Biochemist: The target is a fluoroacetyl-CoA-specific thioesterase-like domain-containing protein from the Terrabacteria group: MLSAGTTNTEEIMVSDSNTALSMGSGTLRVFATPAMIALMEGTAAQSVEPLLEKGQTTVGTEISIKHVSASPVGAHIRCESTLTEVNDRALTFEVKAYDNAGLIGEGTHHRFIVDAAKFYKKATGKLA

The starting binder is a nanobody, numbered sequentially along its chain: EVQLVESGGGLVQAGGSLRLSCVASGIDVSRSSLAWYRQPPGNERDWVATINSVMISYADSVKGRFTVSRDNAKNTLYLQMNSLEPEDTATYYCWDFKNSIWGQGTLVTVSS

A model of the two together, with the target as the first chain:
């Protein structure tokens, strides 16, 4: 049952595939802000995906976070999501990420429940 | 109880390929953060690759040669190893981040 309090955790190691240098978001070999954001979004999305009705999924509508500490290549990243509000099809999450030394980022993320096939067809219809 | 059982190791010549399997029980591979590590003879365990529901990452030494994947129906994590080098000789371990559980390992020997 989809309800506030639903949580999830995802973990990864920082490597050159997810550094600011390699992603073009900065010049240093540190965990990229966009990579942290991707991890946060995916952690939240996955937390509710199995609780949805058949044919449904969620799409991201907003993310607002602070990236407050850098993590070098080889660092262990742990990301946590908490579903804090369910308002019809609108979902609000708290997202947090940690490295070996503690908190590296946190914020809020919003997702919306949609019919997957209908939503995708509408998106691809832009190319018609 | 969480268990991870690796298999697929063996002797292979340099330039060859091998696929390792990690069969999991007590966890759902499709929803887990998992990793491959390896321990070369006489050395510490080195990180090889990590997969989670969002992204995959690889150590520089294996990038482009090794590929992680999963078969959710079999609850199994795979490591496809191509273009093997003698330096890839090691015992390979599967690791579950959440429970901090290792498998028993599978030995890969790459001969020159």
């Amino acid at each position: 049952m989809l309800s506030a309090g639903t949580t999830n955790t995802e973990e990864i190691m920082v490597s050159d595939s997810n550094t600011a240098l390699s992603m073009g978001s900065g010049t240093l070999r540190v965990f990229a802000t966009p990579a942290m954001i991707a991890l946060m979004e995916g952690t939240a999305a996955q937390s509710v995906e199995p609780l949805l009705e058949k044919g449904q999924t969620t799409v991201g509508t907003e993310i607002s976070i602070k990236h407050v500490s850098a993590s070098p290549v080889g660092a262990h990243i742990r990301c946590e999501s908490t579903l804090t509000e369910v308002n019809d099809r609108a979902l609000t999450f708290e997202v947090k990420a940690y490295d070996n030394a503690g908190l590296i980022g946190e914020g809020t993320h919003h997702r919306f429940i949609v019919d997957a096939a209908k939503f995708y067809k509408k998106a691809t219809g832009k190319l018609a | 109880e969480v268990q991870l059982v690796e298999s697929g190791g063996g002797l292979v010549q340099a330039g060859g390929s091998l696929r390792l399997s990690c069969v999991a029980s007590g966890i759902d591979v499709s929803r887990s953060s998992l990793a491959w590590y390896r321990q070369p003879p006489g050395n510490e365990r080195d990180w090889v690759a990590t997969i989670n529901s969002v992204m995959i990452s690889y150590a520089d030494s294996v990038k482009g040669r090794f590929t992680v994947s999963r078969d959710n129906a079999k609850n199994t994590l795979y490591l496809q190893m191509n273009s093997l080098e003698p330096e890839d000789t090691a015992t390979y371990y599967c690791w579950d981040f959440k429970n901090s559980i290792w498998g028993q390992g599978t030995l890969v020997t790459v001969s020159s």

Where do they meet?

Structural biologist: The binder's CDR2 lies against the target's E10–M13 strand and reaches helical residues L39, G42 and Q46. CDR1 meets target E10 and E11, CDR3 meets E11 and H76, and the framework reaches M13, S15, D16 and R29. All structures and outcomes here are computed, with no experiment behind them.

Biochemist: What does the first step, S30D in CDR1, do to binding?

Structural biologist: Predicted binding is essentially unchanged. Neither serine nor aspartate makes a steady target contact, so the new charge has little to act on. The starting design remains the current lead.

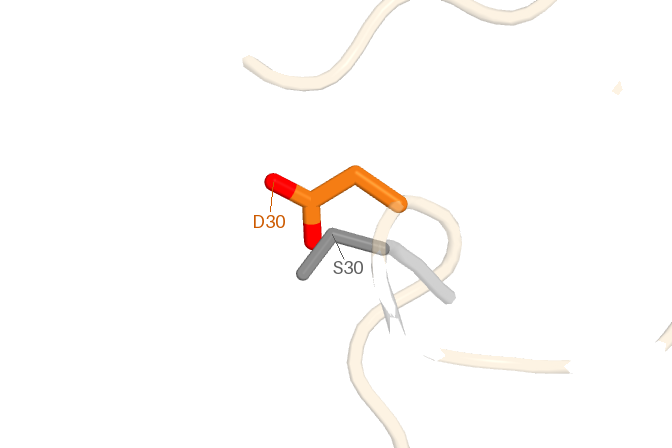
Binder mutation S30D, with no target residue near enough to draw; close-ups show old side chains gray, new ones orange and target residues blue. Each close-up shows one of several predicted models, with close polar atoms joined by dashes; the discussion ignores those that don't recur across predictions.

Biochemist: Does R31N/S57P, in CDR1 and CDR2, outperform the current lead?

Structural biologist: No, it is predicted to do far worse, with no reliable pose. Binder R31 only grazes target Q46 and P50, while S57 packs against I12 and hydrogen-bonds to the M13 backbone. Proline removes the hydroxyl and constrains the chain, a plausible cause, though the mutations can't be separated.

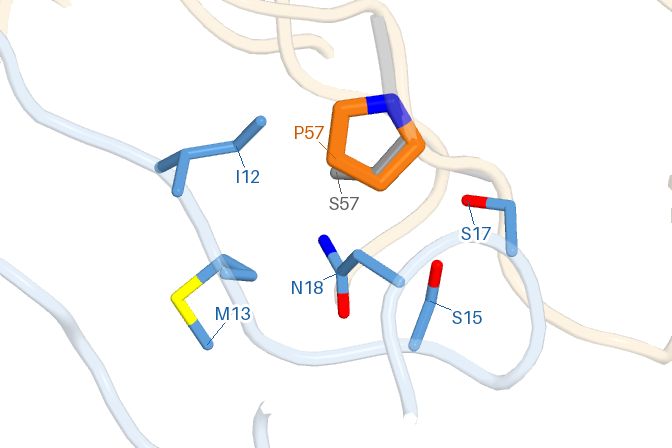
S57P overlaid on the earlier pose, near target I12, M13, S15, S17 and N18.

Biochemist: Is the CDR1 variant S33G a stronger binder?

Structural biologist: No, it is predicted to be far weaker, and its placement is uncertain. The serine hydrogen-bonds to target E10 and the E11 backbone and packs against E11. Glycine has no hydroxyl, so it probably removes a polar anchor.

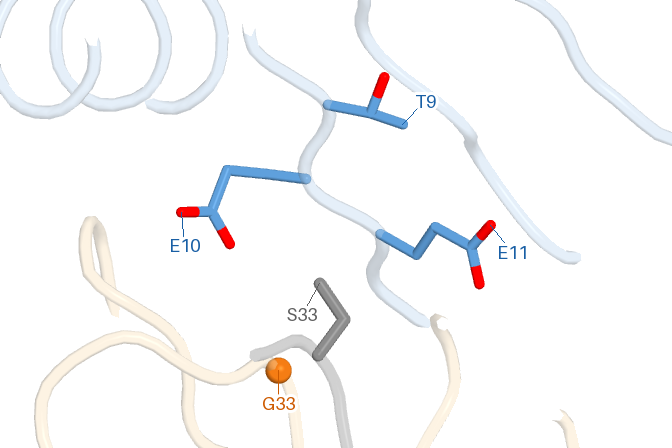
S33G beside target T9, E10 and E11.

Biochemist: What is the effect of S57V?

Structural biologist: Modelled binding becomes much weaker, without a dependable pose. Valine could in principle pack against target I12, but its side chain cannot hydrogen-bond to the M13 backbone. Proline shares that limitation, which suggests the small hydroxyl side chain matters.

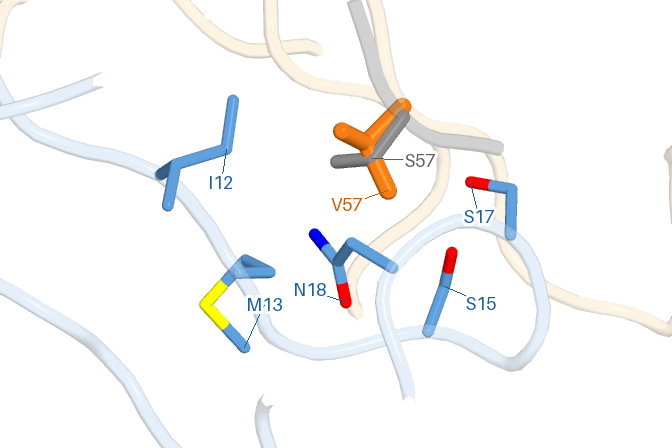
S57V near target I12, M13, S15, S17 and N18.

Biochemist: Would T50D/N52D, both in CDR2, beat the current lead?

Structural biologist: No, the prediction is far worse and settles on no clear pose. Binder T50 packs against target I12, and N52 rests on E10 while hydrogen-bonding to the E11 backbone. The pair removes an amide donor and brings two negative charges to an acidic strand. Either mutation could be responsible.

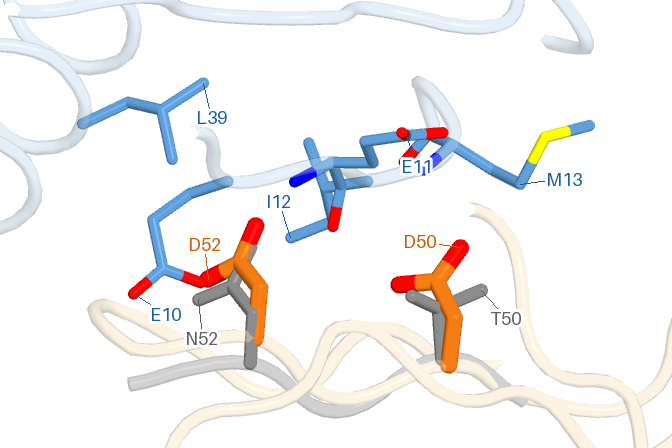
T50D/N52D overlaid on the earlier pose, near target E10, E11, I12, M13 and L39.

Biochemist: Does R31M/I56L bind more strongly?

Structural biologist: No, it is expected to bind far more weakly, with no trustworthy pose. Binder R31 just brushes target Q46 and P50, and I56 in CDR2 brushes I12 and S17. Such light contacts don't explain so large a loss.

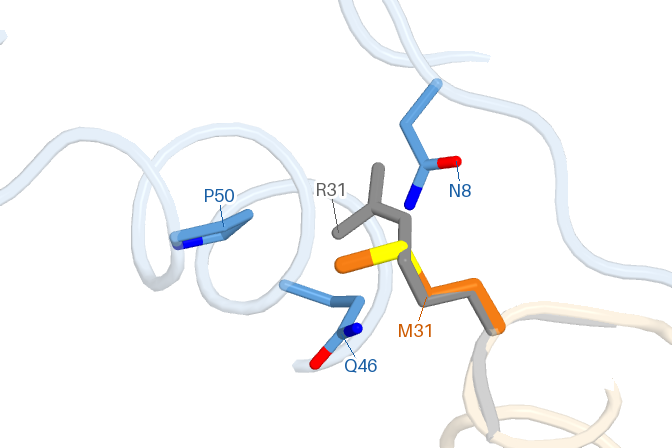
R31M overlaid on the earlier pose, near target N8, Q46 and P50.

Biochemist: What follows from Y58V in CDR2?

Structural biologist: Predicted binding becomes stronger. The tyrosine hardly touches target S15, whereas the valine's backbone hydrogen-bonds to it. Binder M55 also gains packing on target A38, and binder D60 packs against D16 and bonds to its backbone. Perhaps the smaller side chain lets this stretch settle closer. This variant becomes the current lead.

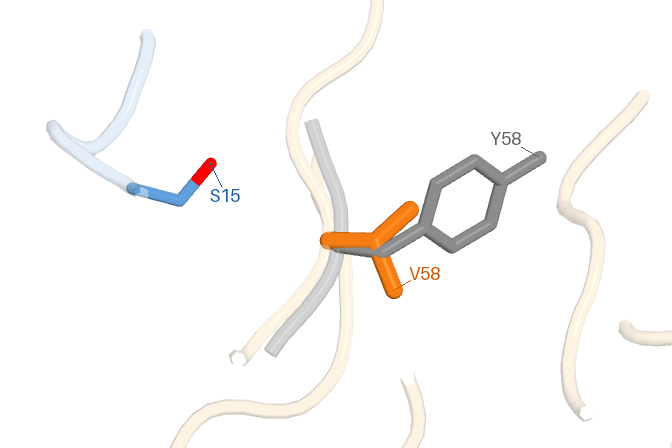
Y58V beside target S15.

Biochemist: Does adding S53N/V54L in CDR2 improve on it?

Structural biologist: No, it fares far worse in the prediction, and the pose is unresolved. Binder S53 hydrogen-bonds to target E10 through both side chain and backbone and packs against Q46. V54 fits against E10, L39 and G42. Both replacements are larger and may crowd this spot, but neither can be singled out.

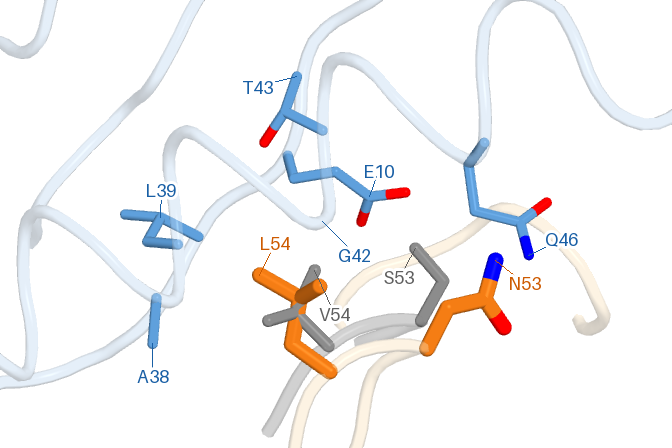
S53N/V54L near target E10, A38, L39, G42, T43 and Q46.

Biochemist: Is S53E a stronger binder?

Structural biologist: No, it is predicted to be much weaker. It keeps its backbone bond to target E10 and its packing on Q46, and gains a hydrogen bond to N8. But the hydroxyl's bond to E10 gives way to a nearby negative charge, and that repulsion probably outweighs the gain.

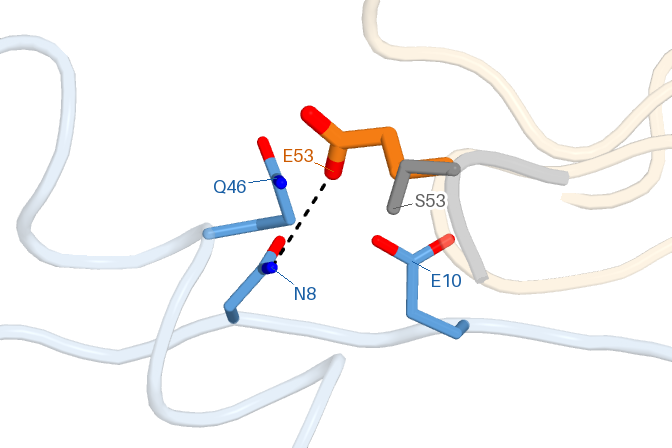
S53E beside target N8, E10 and Q46.

Biochemist: How does F97Y in CDR3 affect binding?

Structural biologist: Computed binding strengthens. Both rings pack against target E11 and H76, so the contacts don't explain the gain. A hydroxyl may simply suit these polar neighbours. The current lead is now Y58V/F97Y.

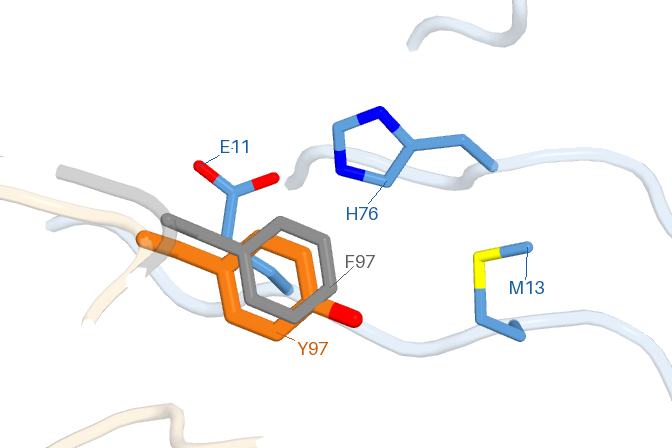
F97Y near target E11, M13 and H76.

Biochemist: Does adding T50S/I56V outperform that design?

Structural biologist: Yes, it is predicted to. Each residue loses a methyl group. S50 only skims target I12 and M13, where threonine packed on I12. V56 lightly touches I12 and S17, without the backbone bond to S17 that I56 makes in the current lead. Meanwhile framework K63 gains packing and a salt bridge with target D16, and binder D60's unfavorable approach to D16 disappears. Better charge pairing may explain the gain, though neither mutation can be credited alone. Both join the current lead.

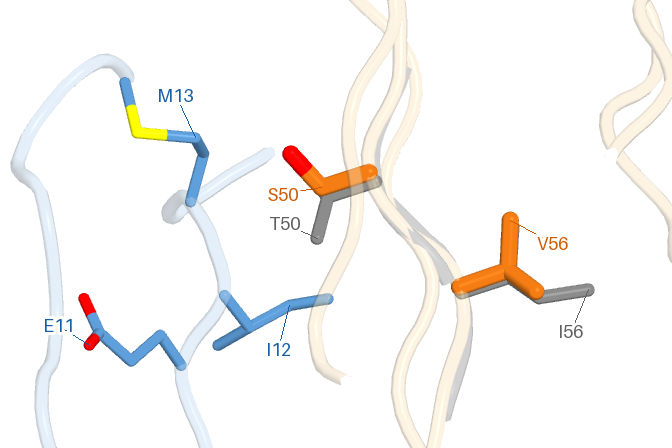
T50S/I56V with target E11, I12 and M13.

Biochemist: Is K98T in CDR3 a stronger binder?

Structural biologist: No, it is predicted to be weaker. Both residues make only glancing contact with target E11, but lysine may offer some longer-range attraction. Binder K63 also loses its packing on target D16, and D60 again comes near that like charge.

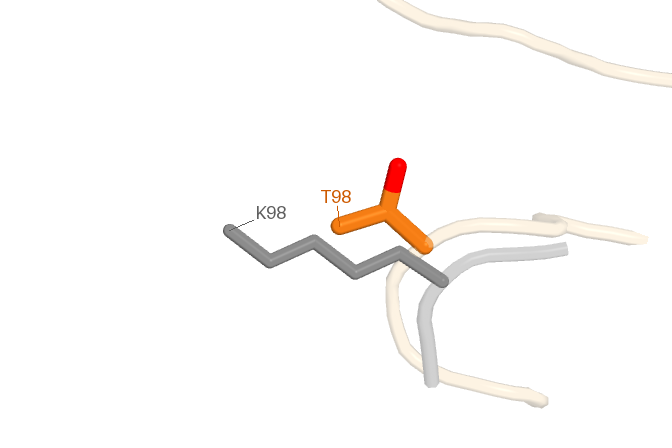
K98T, with no target residue near enough to draw.

Biochemist: What does N52W do?

Structural biologist: Modelled binding weakens sharply, leaving no credible pose. The asparagine hydrogen-bonds to the target's E11 backbone. A bulky indole probably cannot reproduce that bond in the same space.

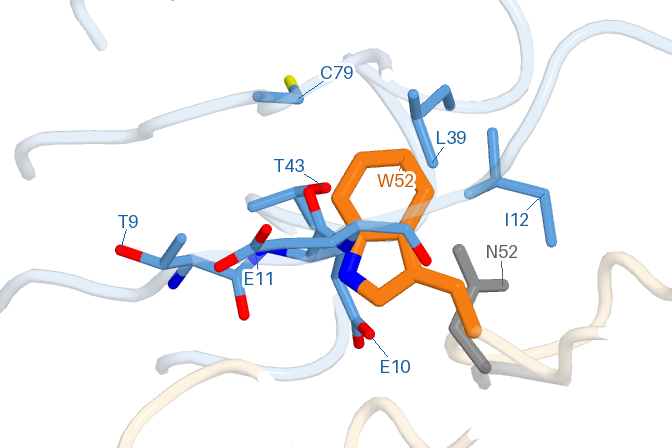
N52W overlaid on the earlier pose, near target T9, E10, E11, I12, L39, T43 and C79.

Biochemist: Does R31V/S33R surpass the current lead?

Structural biologist: No, it is predicted to fall far short, with no well-defined pose. In the current lead, R31 packs against target P50, and S33 bonds to E10 and the E11 backbone. Arginine might seem suited to those glutamates, but is probably too long to replace serine's close bonds. That fits the S33G result, although R31V may contribute.

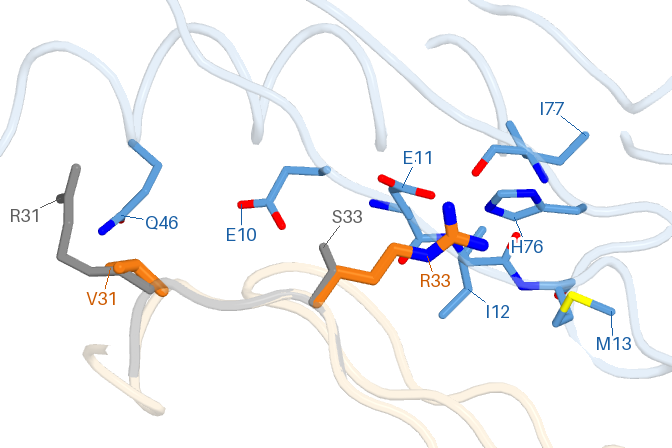
R31V/S33R overlaid on the earlier pose, near target E10, E11, I12, M13, Q46, H76 and I77.

Biochemist: Does V56W bind more strongly?

Structural biologist: No, it is expected to bind about as well. Tryptophan packs against target S17 and restores the backbone bond to it, while binder D60 again nears the like charge of target D16. These effects may cancel. The current lead keeps valine.

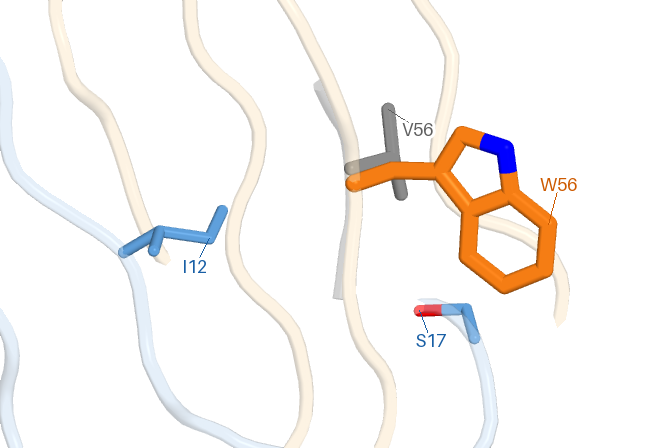
V56W beside target I12 and S17.

Biochemist: What is the consequence of N52G?

Structural biologist: Predicted binding becomes far weaker. Glycine loses the bond to the target's E11 backbone and scarcely reaches E10. Binder S33 loses its bond to E10, V54 its packing on A38, and K63 its packing on D16, while D60 nears D16's charge. New hydrogen bonds from binder S53 to E10 and D60 to D16 don't compensate. Together with the aspartate and tryptophan variants, this suggests that asparagine's amide helps position its neighbours.

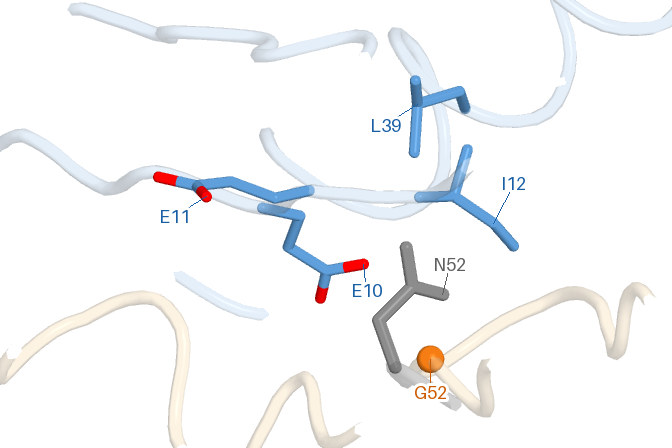
N52G near target E10, E11, I12 and L39.

Biochemist: Which design is best overall?

Structural biologist: T50S/I56V/Y58V/F97Y, which has a confidently modelled interface and is predicted to bind far better than the start: EVQLVESGGGLVQAGGSLRLSCVASGIDVSRSSLAWYRQPPGNERDWVASINSVMVSVADSVKGRFTVSRDNAKNTLYLQMNSLEPEDTATYYCWDYKNSIWGQGTLVTVSS

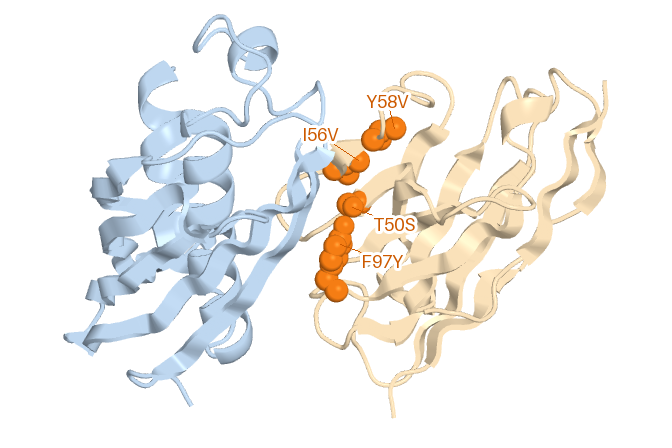
The final complex, target pale blue and binder pale orange, with side chains that differ from the start as orange spheres.

Biochemist: So what does this target want from a binder?

Structural biologist: The predictions favor small, neutral hydrogen-bonding side chains along the target's E10–M13 strand: binder S33 and S53 for E10, S33 and N52 for the E11 backbone, and S57 for the M13 backbone. Nonpolar V54 and M55 cover target I12 and the helix from A35 to G42, while W47 rests on M13 and S15.

Around that core, they prefer valine to tyrosine at binder 58, tyrosine to phenylalanine at 97, and lysine to threonine at 98. Binder D60 and K63 supply opposite charges to target R29 and D16. S50 and V56 are favored as a pair, though 56 also accepts tryptophan and 30 accepts aspartate.

They argue against an acid beside target E10, and against stripping or enlarging the polar side chains at binder 33, 52, 53 and 57. R31 is prudent to keep, since every variant replacing it fares poorly, though each also carries a second mutation.